# Side-chain substitutions in a minibinder for ribosome-binding factor A

The target is ribosome-binding factor A from Bacteroidota.

Target sequence: MSIRTEKISRAMQRDLAPLLSRFCQRILPGELVTVVEVVATADLGLAKIYVSILGAKDKDKSLTTIEFHNKEIRQELAKVIGKRIRKIPELNFYLDTTIDHAQRINKLLDNLDIGEK

Starting binder: SDEDDELLAALAYYVLIELENFGTDDPRPYIQRAAGKFKLSDELRRRLVARVRRYMRAIARRKAQ

The predicted pose of the binder on its target:
Amino acid sequence: MSIRTEKISRAMQRDLAPLLSRFCQRILPGELVTVVEVVATADLGLAKIYVSILGAKDKDKSLTTIEFHNKEIRQELAKVIGKRIRKIPELNFYLDTTIDHAQRINKLLDNLDIGEK
Amino acid sequence: SDEDDELLAALAYYVLIELENFGTDDPRPYIQRAAGKFKLSDELRRRLVARVRRYMRAIARRKAQ
């Protein structure tokens, strides 16, 4: 991934994450959905959106619900981004199943937090 | 219990990601949301607050370096 593509991906994550969080509070009210990572392709035709879903009985069904609203989410993203980019990529949503990521990060942070207990 | 520790770790991770995504240092709305959704006891809520505070201090120290 190029430096420009990586910068666009990070900016898109900051724009998309609050919007998706509020959207999912409506369509998946019993669940916590957050954007963990956005990876845009080099041609900006596609953005892969990795989401974490907590509190779902069936995360695959929750993901399907998000995908059902794909066009609406993309339209809202286009409104937020506005004129900052010429092209709003198509969005593909993926589960980030990273209880393992949380545990790895927590272990690292716990090691750094020695003097605060 | 070990299950409580795993839950608190997942919820603290959720809070940290939301702070980054929303560009804020105020964890309270996200802690409240997590505590409500998972019906945390007062004890588990306090443990979540403490864990989030600990992580935020560690992150702030890294960013200052």

All structures and outcomes here are computed predictions, untested by experiment.

## Variant 1: N21I + Y55L

Q: What do aliphatic side chains do at these sites in binder helices 1 and 3?

A: N21I + Y55L is predicted to be very harmful. Binder N21 originally hydrogen-bonds to target Q13 and the V35 backbone, while binder Y55 rests against target N106 and L109. The variant cannot be placed reliably, but isoleucine's inability to form those bonds is a plausible cause.

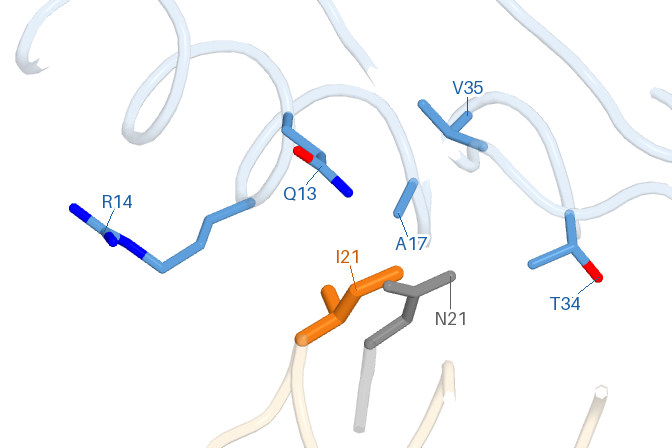
N21I, with the old side chain gray, the new one orange, and target residues including Q13, A17 and V35 blue. Here and below, any dashes link polar atoms that lie close in one sampled model; only those that persist from model to model count as bonds in the text.

## Variant 2: Y14E + R61K

Q: How does an acid in helix 1 fare alongside a lysine in helix 3?

A: Y14E + R61K comes out far behind in the prediction, with no dependable binding geometry. Binder Y14 normally covers target L32 and T34, whereas R61 only grazes target D113. Putting a charge beside leucine seems the likelier problem, though the substitutions are not separated.

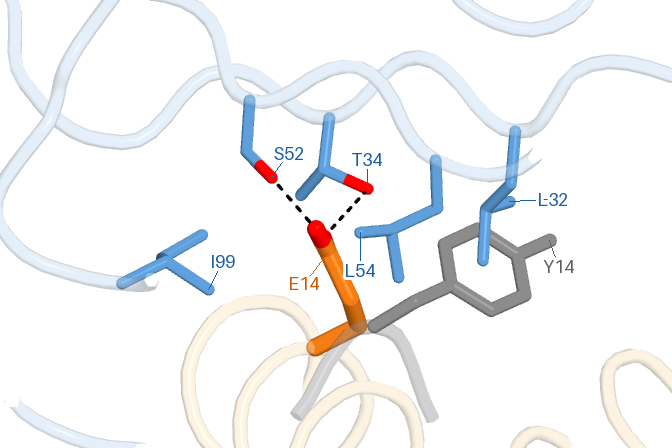
Y14E beside target L32, T34 and L54.

## Variant 3: R33A + R62M

Q: What follows from replacing arginines in helices 2 and 3?

A: The predicted effect of R33A + R62M is negative. Binder R33 lies against target Q25 and L32, while the short alanine scarcely reaches L32. Methionine preserves position 62's contact with target L112, so suspicion falls on position 33.

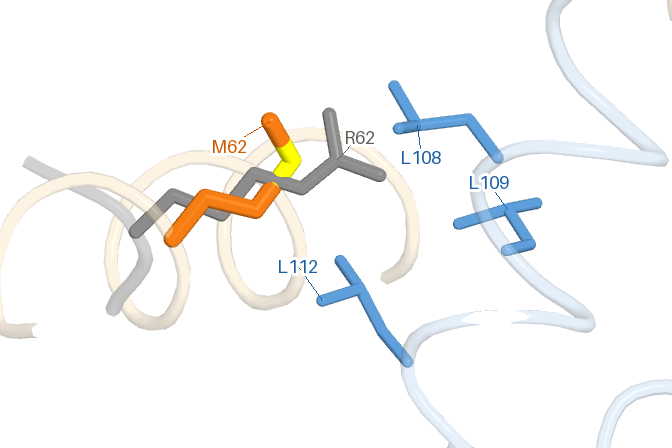
R62M near target L108, L109 and L112.

## Variant 4: N21L + F38M

Q: How do leucine in helix 1 and methionine in helix 2 fare?

A: With N21L + F38M, the modelled interface deteriorates. Leucine touches target Q13 and R14 but cannot make asparagine's hydrogen bonds. Methionine keeps the ring's contacts with target L32 and L54 but misses G55. The binder also shifts, breaking the hydrogen bond from its E18 to target T34, and a new salt bridge from its E20 to target R10 apparently fails to compensate.

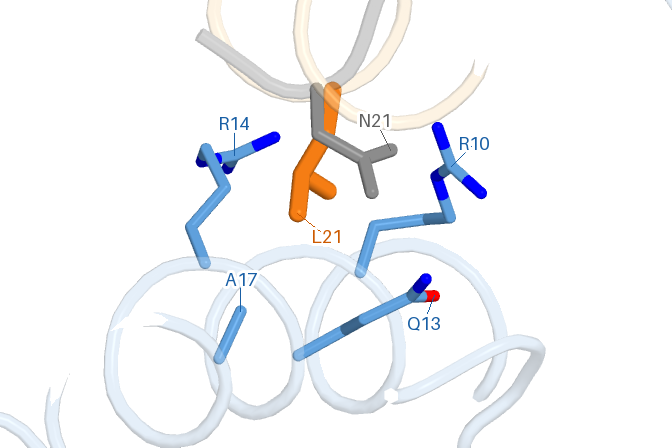
N21L near target Q13, R14 and A17, with the old binder overlaid on the new pose.

## Variant 5: Y14F + R57Y

Q: What if helix 1 loses a hydroxyl and helix 3 gains a ring?

A: Y14F + R57Y is predicted to be neutral. Phenylalanine still covers target L32 and T34 and adds L54, suggesting that the hydroxyl is dispensable. Binder position 57 gives up only a faint contact with target D113.

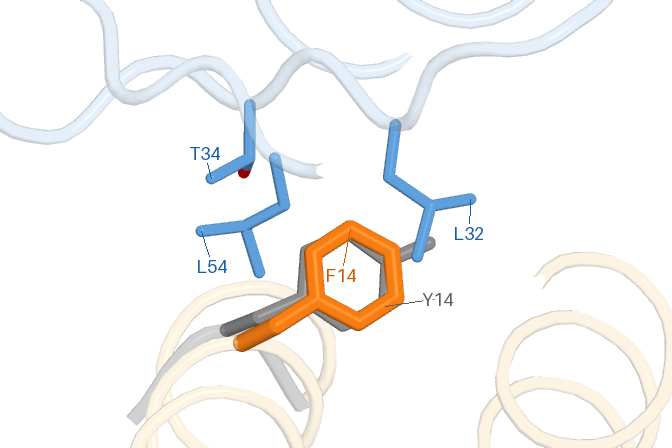
Y14F with target L32, T34 and L54.

## Variant 6: F38Y + R62V

Q: What does an added hydroxyl in helix 2 do, together with valine in helix 3?

A: F38Y + R62V is predicted to be deleterious, so the starting binder remains the working design. Tyrosine hydrogen-bonds to the target's G55 backbone but leaves L32, and valine loses arginine's contact with target L112. Either loss of nonpolar packing could outweigh the new bond.

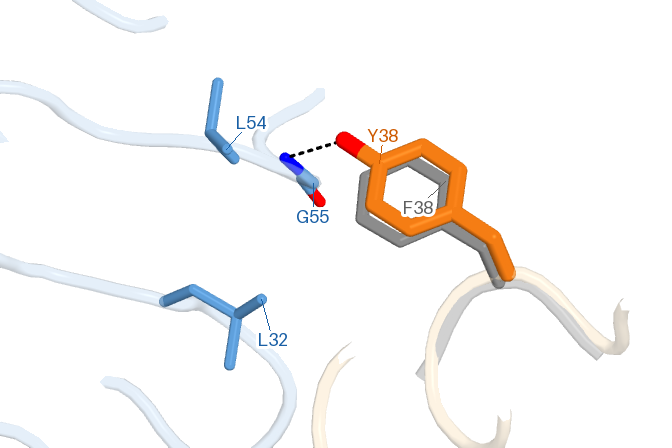
F38Y beside target L32, L54 and G55.

## Variant 7: Y13L + R33T

Q: How do smaller side chains in helices 1 and 2 compare?

A: Y13L + R33T comes out ahead in the prediction and becomes the working design. Tyrosine's packing against target A102 and I105 gives way to leucine's light touch on H101 and I105. Threonine loses target Q25 and only skims L32. The binder repositions, bringing its A10 against target L54, but these mostly thinner contacts do not explain the gain.

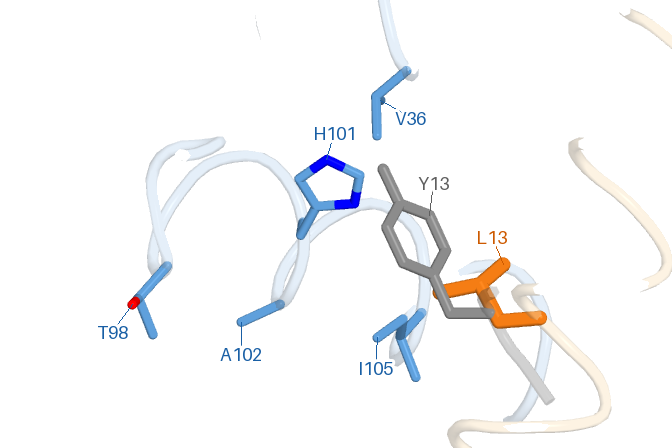
Y13L near target H101, A102 and I105.

## Variant 8: N21I + R54M

Q: What does isoleucine in helix 1 do when paired with methionine in helix 3?

A: N21I + R54M has a strongly negative predicted effect and yields no reliable complex. Binder R54 has no stable target contact to lose in the working design. Two large setbacks now share N21I, which suggests that asparagine's hydrogen bonds help position the binder.

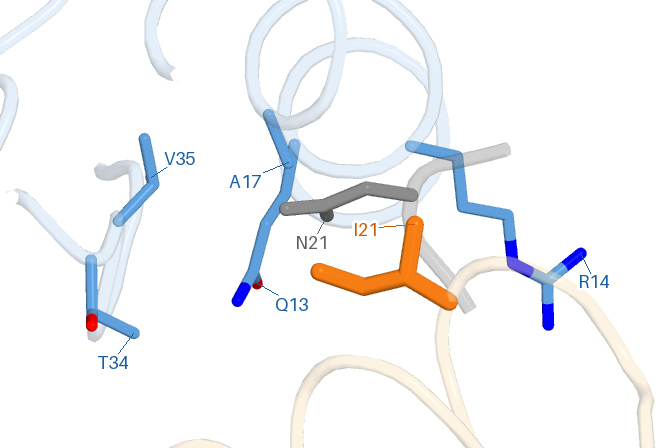
N21I with target Q13, T34 and V35.

## Variant 9: Y30F + K37V

Q: What happens when helix 2 becomes less polar?

A: The modelled interface improves with Y30F + K37V, and both are carried forward. Binder K37 hydrogen-bonds to the target's P29 backbone and touches L32, whereas valine fits against target G30, E31 and L32. A compact side chain may suit this loop edge. Binder position 30 makes no lasting target contact either way, though it could contribute indirectly.

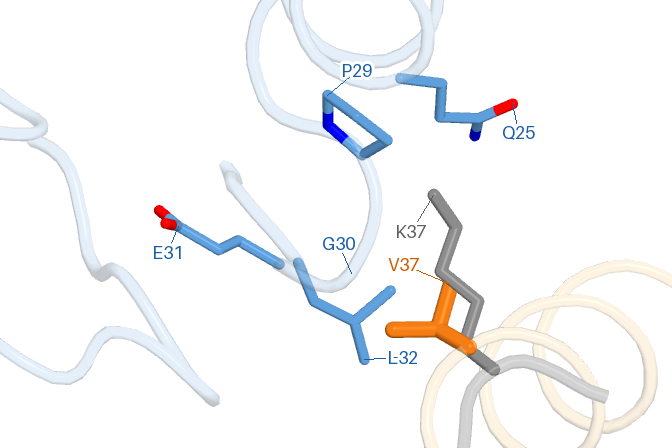
K37V beside target P29, G30, E31 and L32.

## Variant 10: A10I + V37L

Q: What does extra aliphatic bulk in helices 1 and 2 do?

A: A10I + V37L is predicted to be harmful. Isoleucine keeps alanine's contact with target L54 and adds I99. However, leucine loses target E31, and binder F38 comes off target L32. The larger side chains may disturb neighbouring packing.

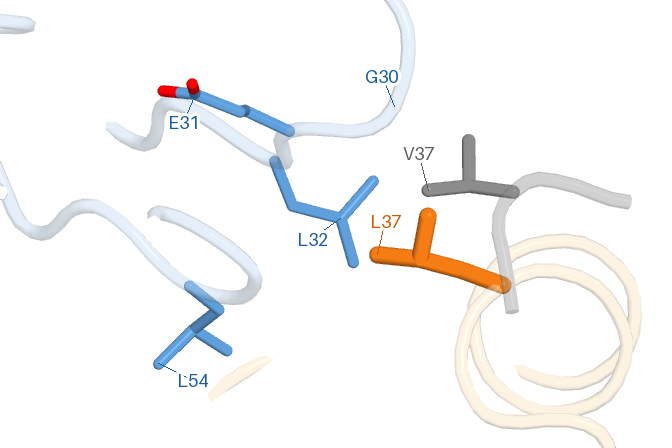
V37L near target G30, E31 and L32.

## Variant 11: L13R + F38G

Q: How do arginine in helix 1 and glycine in helix 2 fare?

A: Under L13R + F38G, the modelled interface deteriorates sharply. The binder shifts, and position 13 trades target H101 and I105 for a salt bridge to D96, a hydrogen bond to N106 and contact with L109. Glycine forfeits all of phenylalanine's packing against target L32, L54 and G55 and may loosen the helix, making it the likelier cause.

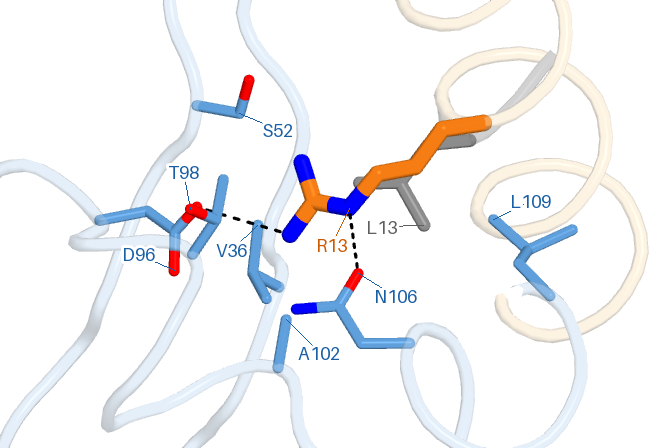
L13R with target D96, N106 and L109.

## Variant 12: T33R + Y55G

Q: What if arginine returns to helix 2 while helix 3 loses a ring?

A: T33R + Y55G is predicted to be beneficial, and both join the working design. Where threonine only brushes target Q25 and L32, arginine lies against both and hydrogen-bonds to the target backbone at P29 and E31. Glycine gives up target L109, and the binder moves. Arginine's reach and hydrogen-bond donors plausibly explain the gain, although its effect is not isolated.

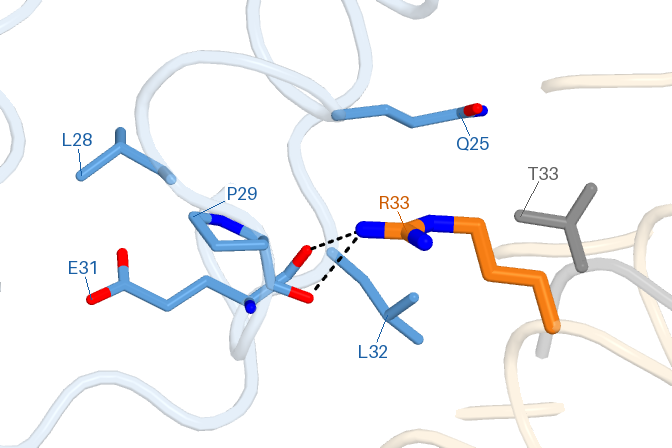
T33R beside target Q25, P29, E31 and L32.

## Variant 13: L11E + I17L

Q: How does helix 1 respond to a new charge and altered branching?

A: L11E + I17L comes out behind in the prediction. Binder position 17 switches from target I99 to T34. Binder L11 grazes target L32 and L54, while glutamate grazes only L54. The cost could lie in the rearranged packing or in placing charge near leucines.

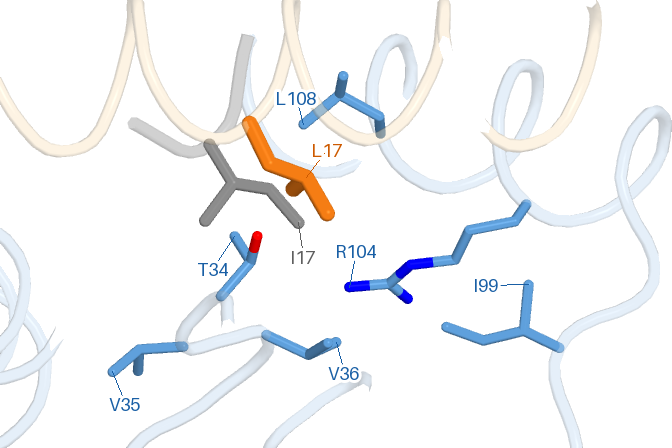
I17L near target T34, V36 and I99.

## Variant 14: L13F + R33I

Q: What do phenylalanine in helix 1 and isoleucine in helix 2 bring?

A: For L13F + R33I, the predicted effect is negative. Phenylalanine keeps target I105 and exchanges I99 for H101 and A102. Isoleucine hardly reaches target Q25 and L32 and cannot reproduce arginine's bonds to the target backbone. Binder N21 also loses a hydrogen bond to target T34, so missing polar contacts may be responsible.

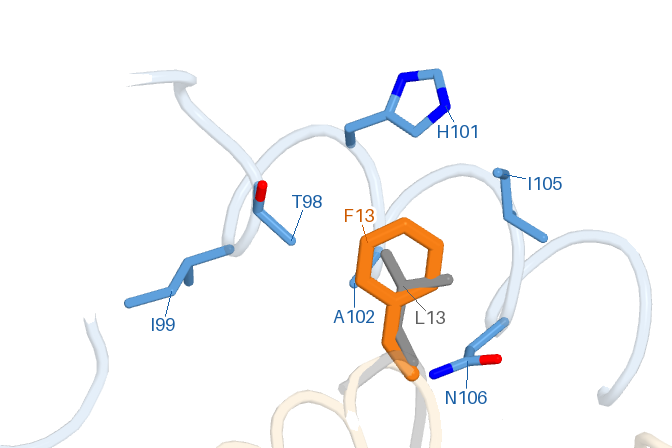
L13F with target I99, H101, A102 and I105.

## Variant 15: L13R + F22N

Q: What happens when two helix 1 positions turn polar?

A: L13R + F22N is predicted to be harmless, but is not adopted. Arginine loses leucine's contacts with target I99 and I105, and asparagine keeps target P18 but not S21. Tolerance of L13R here points further toward F38G as the problem in variant 11.

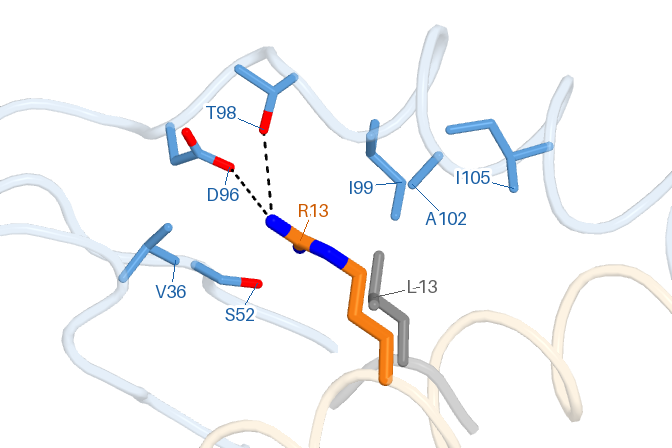
L13R near target D96, I99 and I105.

## Variant 16: Y14H + R61F

Q: How do histidine in helix 1 and phenylalanine in helix 3 compare?

A: Y14H + R61F comes out about level in the prediction. Histidine retains tyrosine's contact with target L32 and hydrogen-bonds to T34, while binder E18 and N21 lose their bonds to that threonine, perhaps an even trade. Binder position 61 has no consistent target partner before or after.

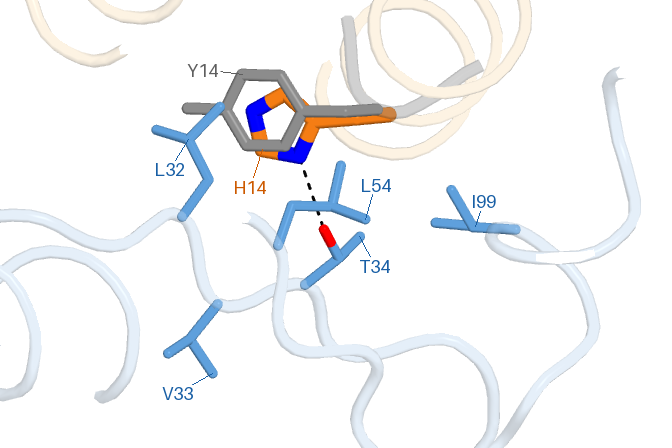
Y14H beside target L32 and T34.

## Variant 17: A10V + R61N

Q: What do valine in helix 1 and asparagine in helix 3 change?

A: The predicted effect of A10V + R61N is neutral, and the working design stands. Alanine lightly touches target L54 and I99, while valine sits more fully against L54 without evident benefit. Binder position 61 still does not engage the target.

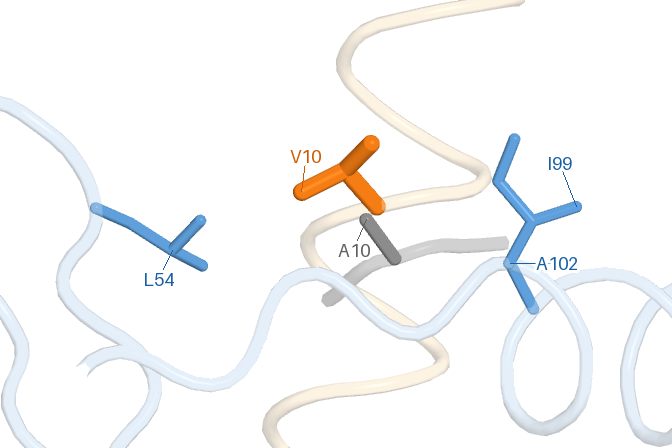
A10V near target L54, I99 and A102.

## What the predictions favor

The best design is variant 12, which comes out far ahead of the start in the prediction and has a confidently modelled interface. It carries Y13L + Y30F + K37V + Y55G, with R33 restored.

Final binder: SDEDDELLAALALYVLIELENFGTDDPRPFIQRAAGVFKLSDELRRRLVARVRRGMRAIARRKAQ

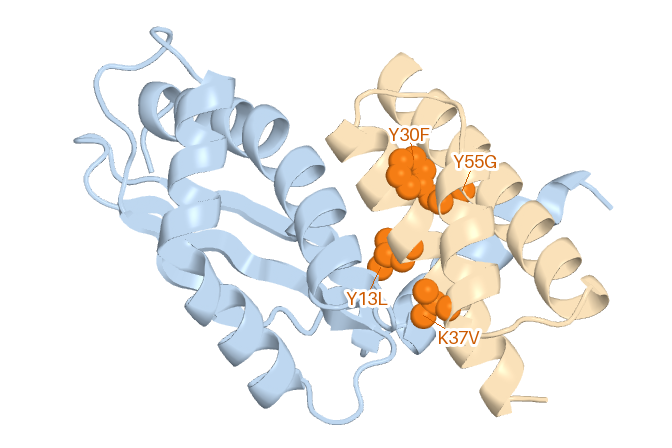
The final complex, with the target pale blue, the binder pale orange and side chains that differ from the start as orange spheres.

The predictions favor nonpolar cover over target L32 and L54, bordered by hydrogen bonds. Because substitutions come in pairs, individual preferences are inferences.

On binder helix 1, they favor N21 bonding to target Q13, T34 and the V35 backbone, alongside binder E18 bonding to target S21 and T34. Position 14 suits a ring against target L32, whether tyrosine, phenylalanine or histidine. Binder L13 and I17 meet target I99, though position 13 also tolerates arginine.

On helix 2, they favor F38 against target L32, L54 and G55, with compact V37 beside it. R33 reaches the target's loop backbone, although one improved variant does without it. Helix 3 contributes little direct contact.

The changes to avoid, by these predictions, are aliphatic residues at binder position 21, glutamate at 14 or replacement of F38. New salt bridges or hydrogen bonds do not appear to repay the loss of those central contacts.